Scientist: The starting design is a 90-residue minibinder: MEVRYSSEAEVEEVARLLEERITEAAKGRSKEEVAEIAEKIVREVMAEVVGIDENIDYRLAIRISKKGTAYILIGSVLFPVPVEVRRERQ

Its target is a GIY-YIG nuclease family protein from Cyanophyceae: MTDSLQQEARAILDRLAFTPFEDCQPLSREFEHVPGRVGLYAFRHRTEELLYIGKAKNLRDRLRGGHKAFLWGWLDRYDPDDVRIAFVTINQWQRPGLSYELETLILQATHPPYNVKIPREL

Co-folded model of the target and the binder:
Amino acid sequence: MTDSLQQEARAILDRLAFTPFEDCQPLSREFEHVPGRVGLYAFRHRTEELLYIGKAKNLRDRLRGGHKAFLWGWLDRYDPDDVRIAFVTINQWQRPGLSYELETLILQATHPPYNVKIPREL
Amino acid sequence: MEVRYSSEAEVEEVARLLEERITEAAKGRSKEEVAEIAEKIVREVMAEVVGIDENIDYRLAIRISKKGTAYILIGSVLFPVPVEVRRERQ
């Protein structure tokens, strides 16, 4: 059971961290190609790679609503053309809280520099 | 002050006016000049559409990318605006 969850988290992390940068979504107002579904997302940088990971009940709404990374000042140190979004949708029919569990495992494995709080345990 | 938009239509109107006014005003100007002009236009548009006094301090950040996009964060919403920034010639 826990092994299955860790295996899924690892697969998602591979998508978030290793989708080629040029295939990730550019910053925009509408994020029209990001689905309005439950999922995980990452702010990716062209050369510094993985900056921030989060979860959302609706990926598009989270990004369109002025994501906290835009508000945190760390984005000020980067050219915005060098920051893109990778994402993975999650099928929540499996159970409530799945996105939180997956996010926790991924954050514990990666410690992205701009994730200030990382959950200790599930 | 925390910026609150009352509707998606309000955000769309801000976006439209920012693009219209900033893109035109930026022609032939340096990045530094564009940032100054863009801030002034932002405050005018926010007063016109959202009703926030130009003198009220709110979260506003403007970054102009190397490829010529002004990324304008107003409160929690990002407004990318194309600009034709003057390239330096020596």

How do they fit together?

Colleague: The structures and all effects on binding here are computed, not measured. The binder's third strand, V77 through P80, lies against the target's L27–R29 loop, and binder A15 also meets target R29. Nearby, binder R63, S65, K66, K67 and Y71 engage the target's acidic stretch from D76 to D81.

Scientist: The first round changes the binder's R to K at position 63, S to Y at 65 and P to Q at 80. What happens?

Colleague: R63 forms a salt bridge with target D76, S65 hydrogen-bonds to target D81, and binder P80 rests against target S28 and R29. The combination is predicted to be strongly deleterious. No reliable pose emerges; tyrosine may be too large for serine's place.

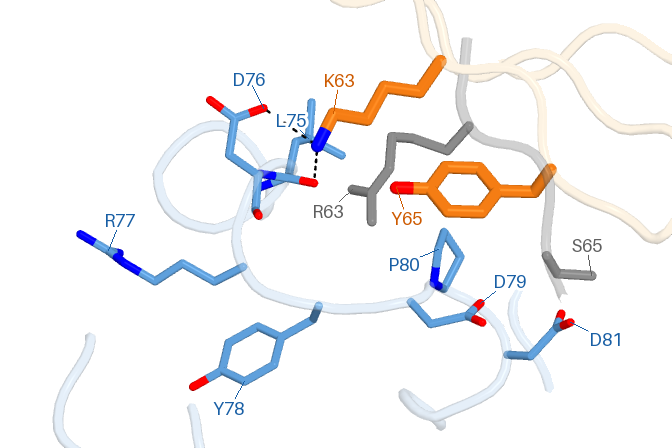
R to K at 63 and S to Y at 65 near target D76 and D81, with old side chains gray, new ones orange and target residues blue. Dashes in these pictures mark polar contacts in a single prediction; the description keeps to bonds found in a majority of the models.

Scientist: What about V to D at position 50, R to K at 59 and Y to V at 71?

Colleague: Only Y71 has steady contacts, touching target P80 and hydrogen-bonding to target D81. This is predicted to be strongly deleterious. Placement becomes uncertain, possibly because valine cannot supply that bond.

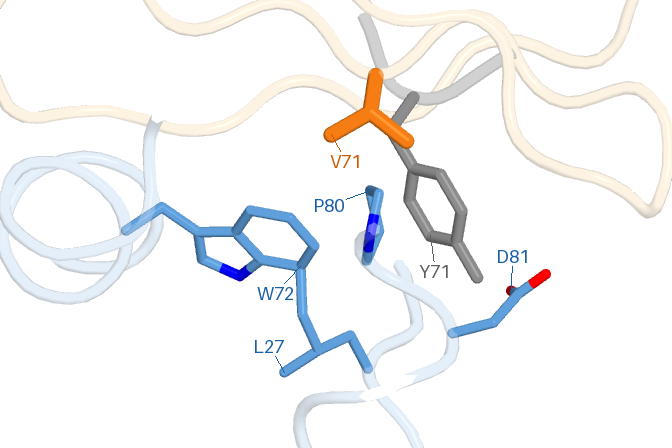
Y to V at 71, near target P80 and D81.

Scientist: And K to E at position 66, K to R at 67 and L to G at 73?

Colleague: K66's backbone bonds to target D79, K67 touches target D81, and L73 has no steady partner. The prediction is deleterious, with no dependable pose. Glutamate might repel the acidic stretch, and glycine might loosen the second strand.

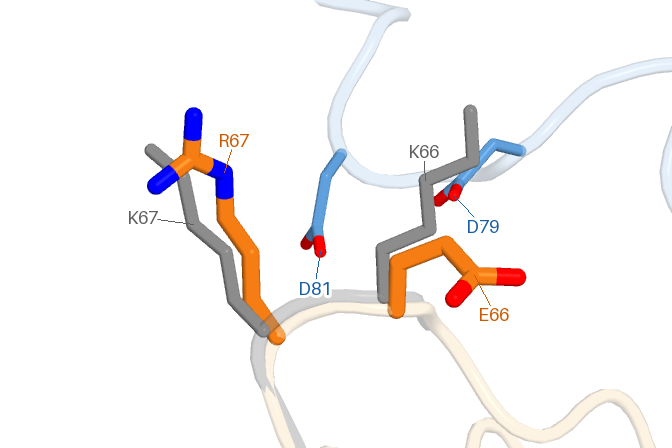
K to E at 66 and K to R at 67, near target D79 and D81.

Scientist: How about L to E at position 60, K to N at 67 and Y to L at 71?

Colleague: L60 lacks steady contacts, while K67 and Y71 both meet target D81. Together they are predicted to be strongly deleterious. The pose is unresolved, and leucine's lack of a hydroxyl could contribute.

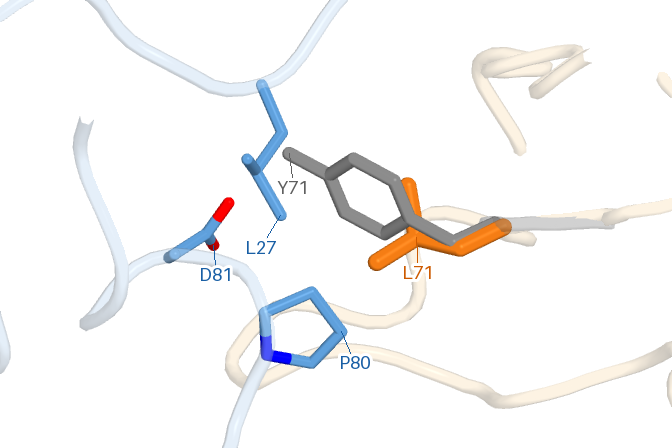
Y to L at 71, overlaid on the earlier pose near target P80 and D81.

Scientist: Next comes R to L at position 59, K to Y at 66 and F to Q at 79.

Colleague: R59 has no regular partner, K66 meets target D79, and F79 lies against target R29. This round is predicted to be deleterious. There is no clear pose, but losing an aromatic face beside arginine may matter.

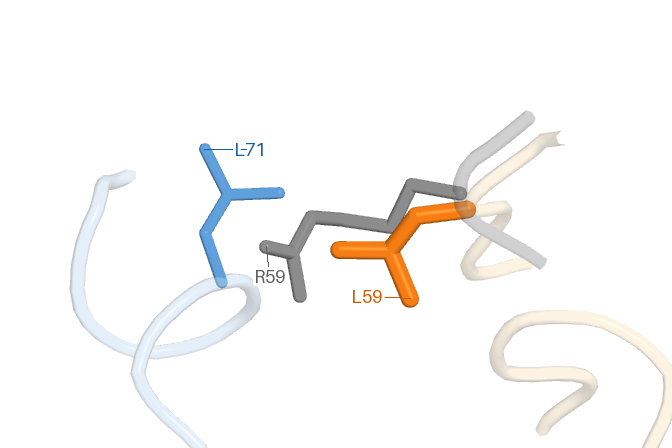
R to L at 59, overlaid on the earlier pose near target L71.

Scientist: What does K to P at position 66 do alone?

Colleague: K66 hydrogen-bonds to target D79 through its backbone. Proline is predicted to be strongly deleterious, leaving placement uncertain. It lacks an amide hydrogen and restricts the backbone, so it probably disrupts that bond or the loop's shape.

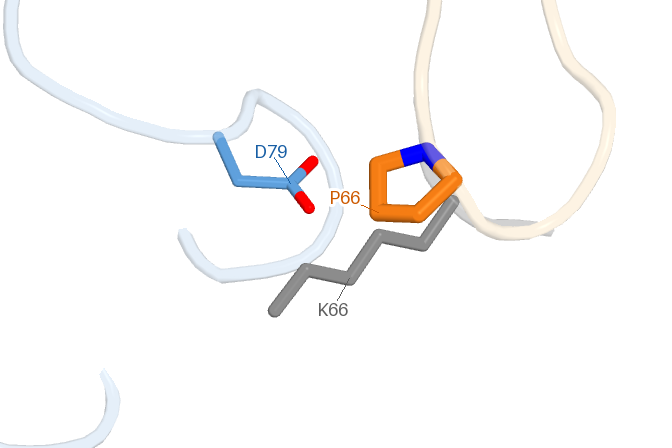
K to P at 66, beside target D79.

Scientist: And E to W at position 12, L to M at 78 and P to Q at 80?

Colleague: E12 grazes target R29, L78 touches target L27, and binder P80 meets target S28 and R29. The set is predicted to be strongly deleterious. No convincing pose appears; more flexible side chains may fit this target loop poorly.

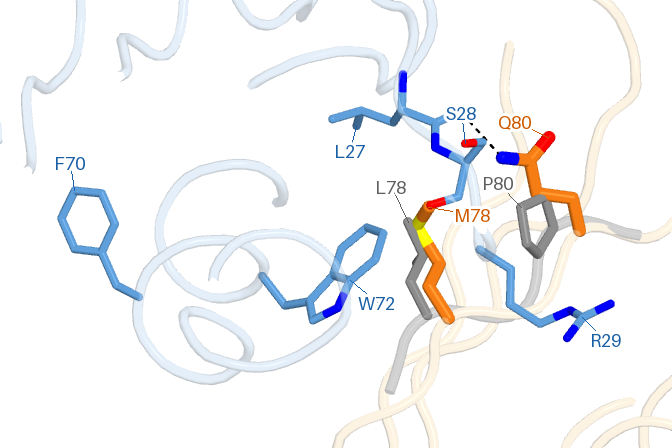
L to M at 78 and P to Q at 80, near target L27, S28 and R29.

Scientist: What about A to Q at position 15, R to K at 59 and L to V at 73?

Colleague: Of these, only A15 has a steady partner, target R29. The combination is predicted to be beneficial and becomes the baseline. Q15 keeps that contact, joined by binder V11. K59 reaches target L71, and V73 meets target F70 and L71. Covering this hydrophobic patch plausibly helps, though no single replacement can take the credit.

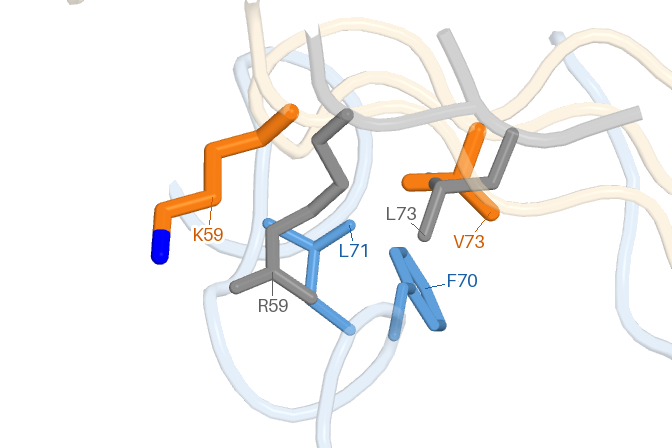
L to V at 73 and R to K at 59, near target F70 and L71.

Scientist: From that baseline, what of Q to Y at position 15, R to A at 63 and K to Y at 66?

Colleague: Q15 touches target R29 and K66 bonds to target D79. R63 pairs with target D76 and bonds to the backbone of target F70 and W72. The result is predicted to be strongly deleterious. The pose is uncertain, perhaps because alanine cannot make arginine's polar links.

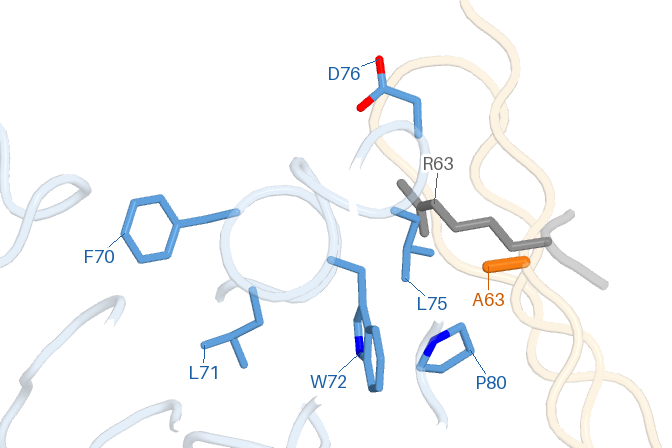
R to A at 63, near target F70, W72 and D76.

Scientist: And E to Y at position 8, S to Y at 65 and V to A at 73?

Colleague: E8 forms salt bridges with target R29 and R64, S65 bonds to target D81, and V73 covers the hydrophobic patch. This is predicted to be strongly deleterious. The binder sits differently, with Y8 against target W72 and V116, while Y65 and A73 lack steady contacts. The new packing apparently cannot offset the losses.

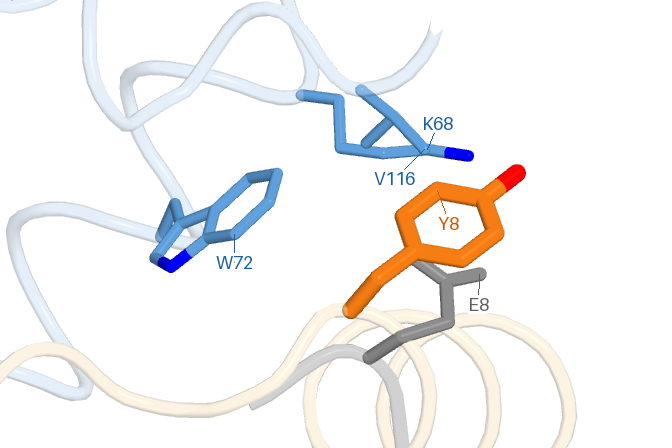
E to Y at 8 near target W72 and V116, with the old binder overlaid on the new pose.

Scientist: How about Y to K at position 71, S to Y at 76 and P to W at 80?

Colleague: Y71 meets target L27, P80 and D81. S76 touches target G66 and shares a backbone hydrogen bond with target H67, while binder P80 meets target S28 and R29. The prediction is strongly deleterious, without a reliable pose. Two large rings may crowd these close contacts.

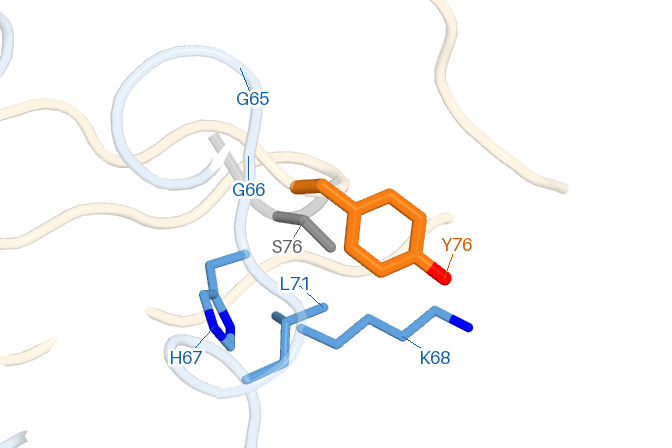
S to Y at 76, overlaid on the earlier pose near target G66 and H67.

Scientist: What about Y to V at position 71 by itself?

Colleague: The tyrosine lies against target L27 and P80 and bonds to target D81. Valine is predicted to be strongly deleterious. It retains only target P80, and binder V11 loses target R29. Binder residues 65 to 67 gain contacts without compensating, suggesting that tyrosine's reach and hydroxyl matter.

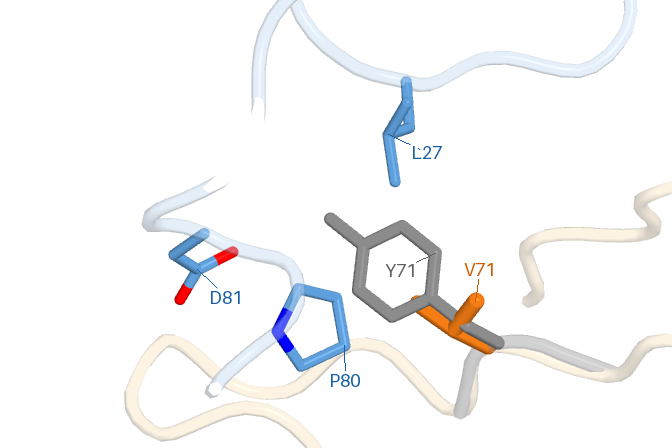
Y to V at 71, near target L27, P80 and D81.

Scientist: Then E to F at position 8, V to K at 73 and V to S at 77?

Colleague: E8 pairs with target R29 and R64, V73 meets target F70 and L71, and V77 brushes target R29 and R64–G66. This round is predicted to be strongly deleterious. Placement is unclear; burying lysine's charge against the hydrophobic patch could be costly.

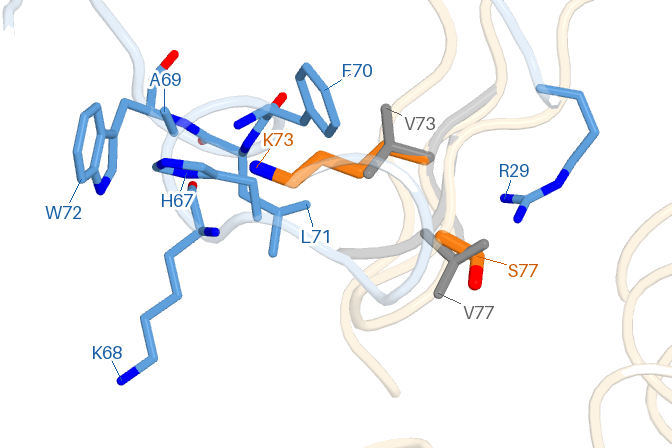
V to K at 73 and V to S at 77, overlaid on the earlier pose near target R29, F70 and L71.

Scientist: And L to E at position 78?

Colleague: L78 nestles against target L27, S28 and F70. Glutamate is predicted to be strongly deleterious. No dependable pose remains, probably because a carboxylate suits this largely nonpolar site poorly.

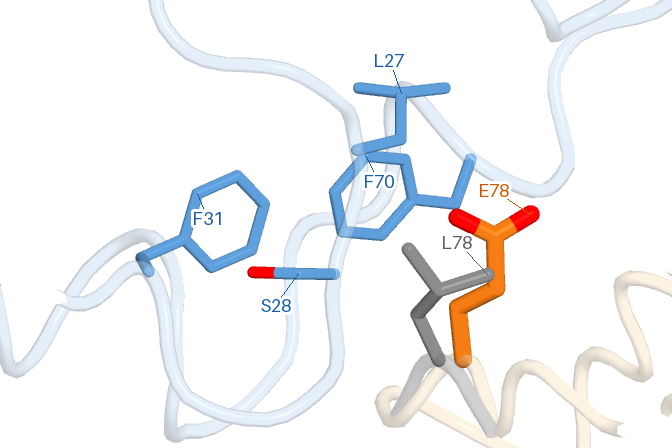
L to E at 78, overlaid on the earlier pose near target L27, S28 and F70.

Scientist: What of K to W at position 67, Y to F at 71 and V to A at 77?

Colleague: K67 touches target D81, Y71 bonds to it, and V77 makes only glancing contacts. The trio is predicted to be strongly deleterious, with the pose unresolved. Phenylalanine lacks the bonding hydroxyl, although either other replacement could be responsible.

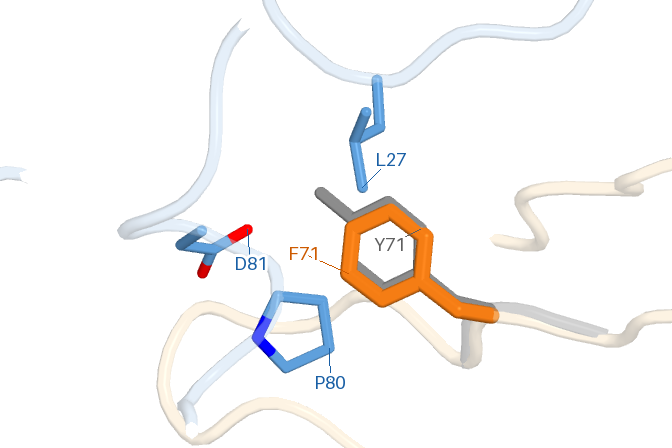
Y to F at 71, overlaid on the earlier pose near target L27, P80 and D81.

Scientist: How does E to Y at position 12 fare?

Colleague: E12 has no steady contact in the baseline. Tyrosine is predicted to be beneficial and is carried forward. It only grazes target E30, and binder E8 loses its salt bridge to target R29, so the contacts do not explain the gain.

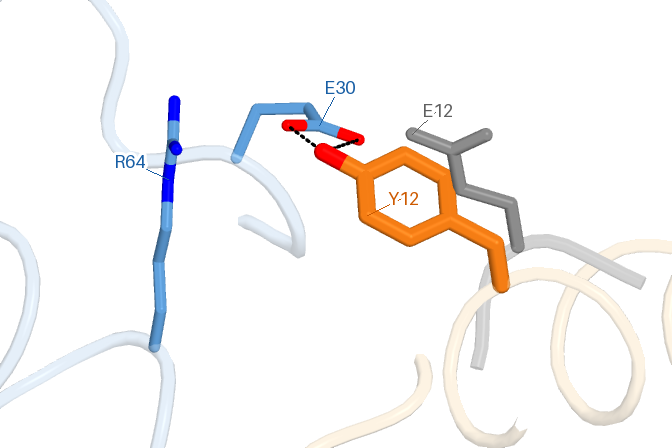
E to Y at 12, near target E30 and R64.

Scientist: And Y to E at position 12, V to L at 73 and S to G at 76?

Colleague: Y12 grazes target E30, V73 meets target F70 and L71, and S76 bonds to target H67. This is predicted to be strongly deleterious. E12 brushes target R29, L73 shifts to target L71, W72 and L75, and G76 keeps only faint contacts. Binder E8, Q15 and K59 gain interactions, but the backbone bonds from binder positions 76 and 78 to target H67 and R29 disappear, which may outweigh them.

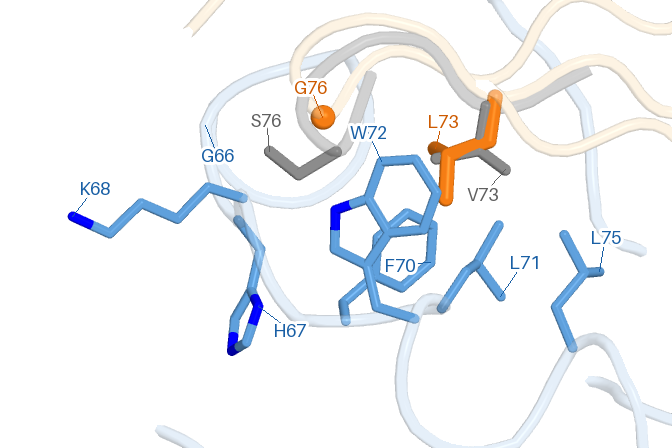
S to G at 76 and V to L at 73, near target H67, F70 and L71.

Scientist: What about V to D at position 11, G to S at 68 and S to A at 76?

Colleague: V11 touches target R29, G68 has no steady partner, and S76 meets target G66 and H67. The combination is predicted to be beneficial and becomes the baseline. D11 skims target R29 and R64, S68 makes no steady contact, and A76 keeps target G66 and the backbone bond. Binder V73 loses target L71, but binder E2 gains a salt bridge with target R62 and contacts with target G66 and H67. That added anchor may explain the gain, though the replacements' shares are unknown.

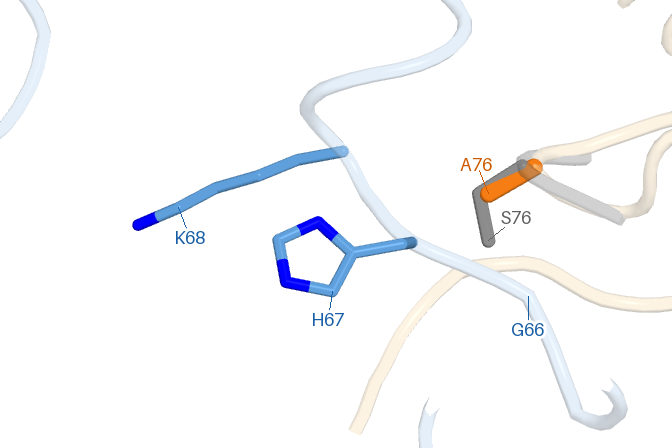
S to A at 76, near target G66, H67 and K68.

Scientist: And S to L at position 65, Y to I at 71 and L to P at 78?

Colleague: S65 and Y71 bond to target D81. L78 touches target L27 and F70, and its backbone bonds to target R29. The set is predicted to be strongly deleterious. No reliable pose emerges, plausibly because both hydroxyls vanish and proline distorts the strand.

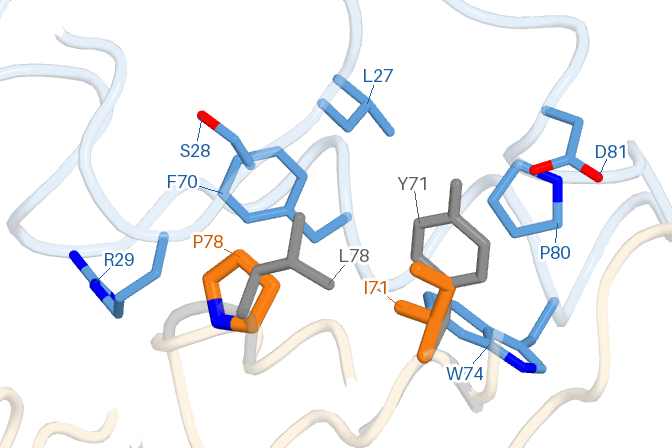
L to P at 78 and Y to I at 71, overlaid on the earlier pose near target L27, R29 and D81.

Scientist: Which design is best overall?

Colleague: The one carrying D11, Y12, Q15, K59, S68, V73 and A76. It has a confidently modelled interface and is predicted to be far better than the start: MEVRYSSEAEDYEVQRLLEERITEAAKGRSKEEVAEIAEKIVREVMAEVVGIDENIDYKLAIRISKKSTAYIVIGAVLFPVPVEVRRERQ

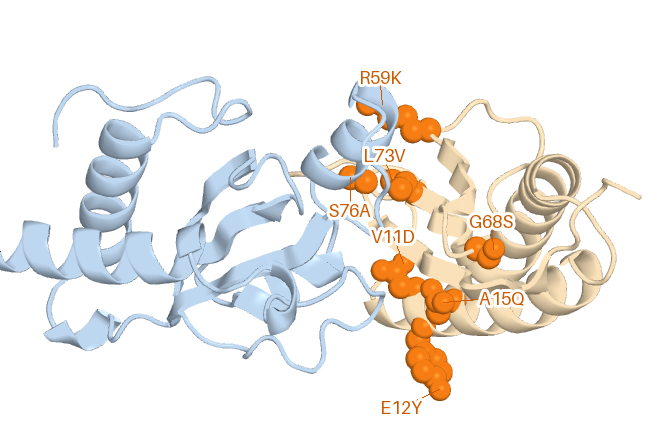
The whole final complex, with the target pale blue, the binder pale orange and side chains that differ from the start as orange spheres.

Scientist: So what does this target want from a binder?

Colleague: Single replacements give the clearest evidence. The predictions favor tyrosine at binder position 71, reaching target P80 and D81, a nonpolar leucine at 78 against target L27 and F70, and a backbone at 66 able to bond to target D79. Tyrosine also beats glutamate at 12, for unclear reasons.

More tentatively, combined replacements favor binder R63 and S65 for hydrogen bonds to the acidic stretch, compact V73 against target F70, and alanine or serine at 76 beside target H67. Binder F79 and P80 cover target R29, and binder E2 complements target R62. The predictions argue against proline at 66, valine at 71 and glutamate at 78, and less certainly against bulk at 65 or 76, glycine at 76 and charge at 73.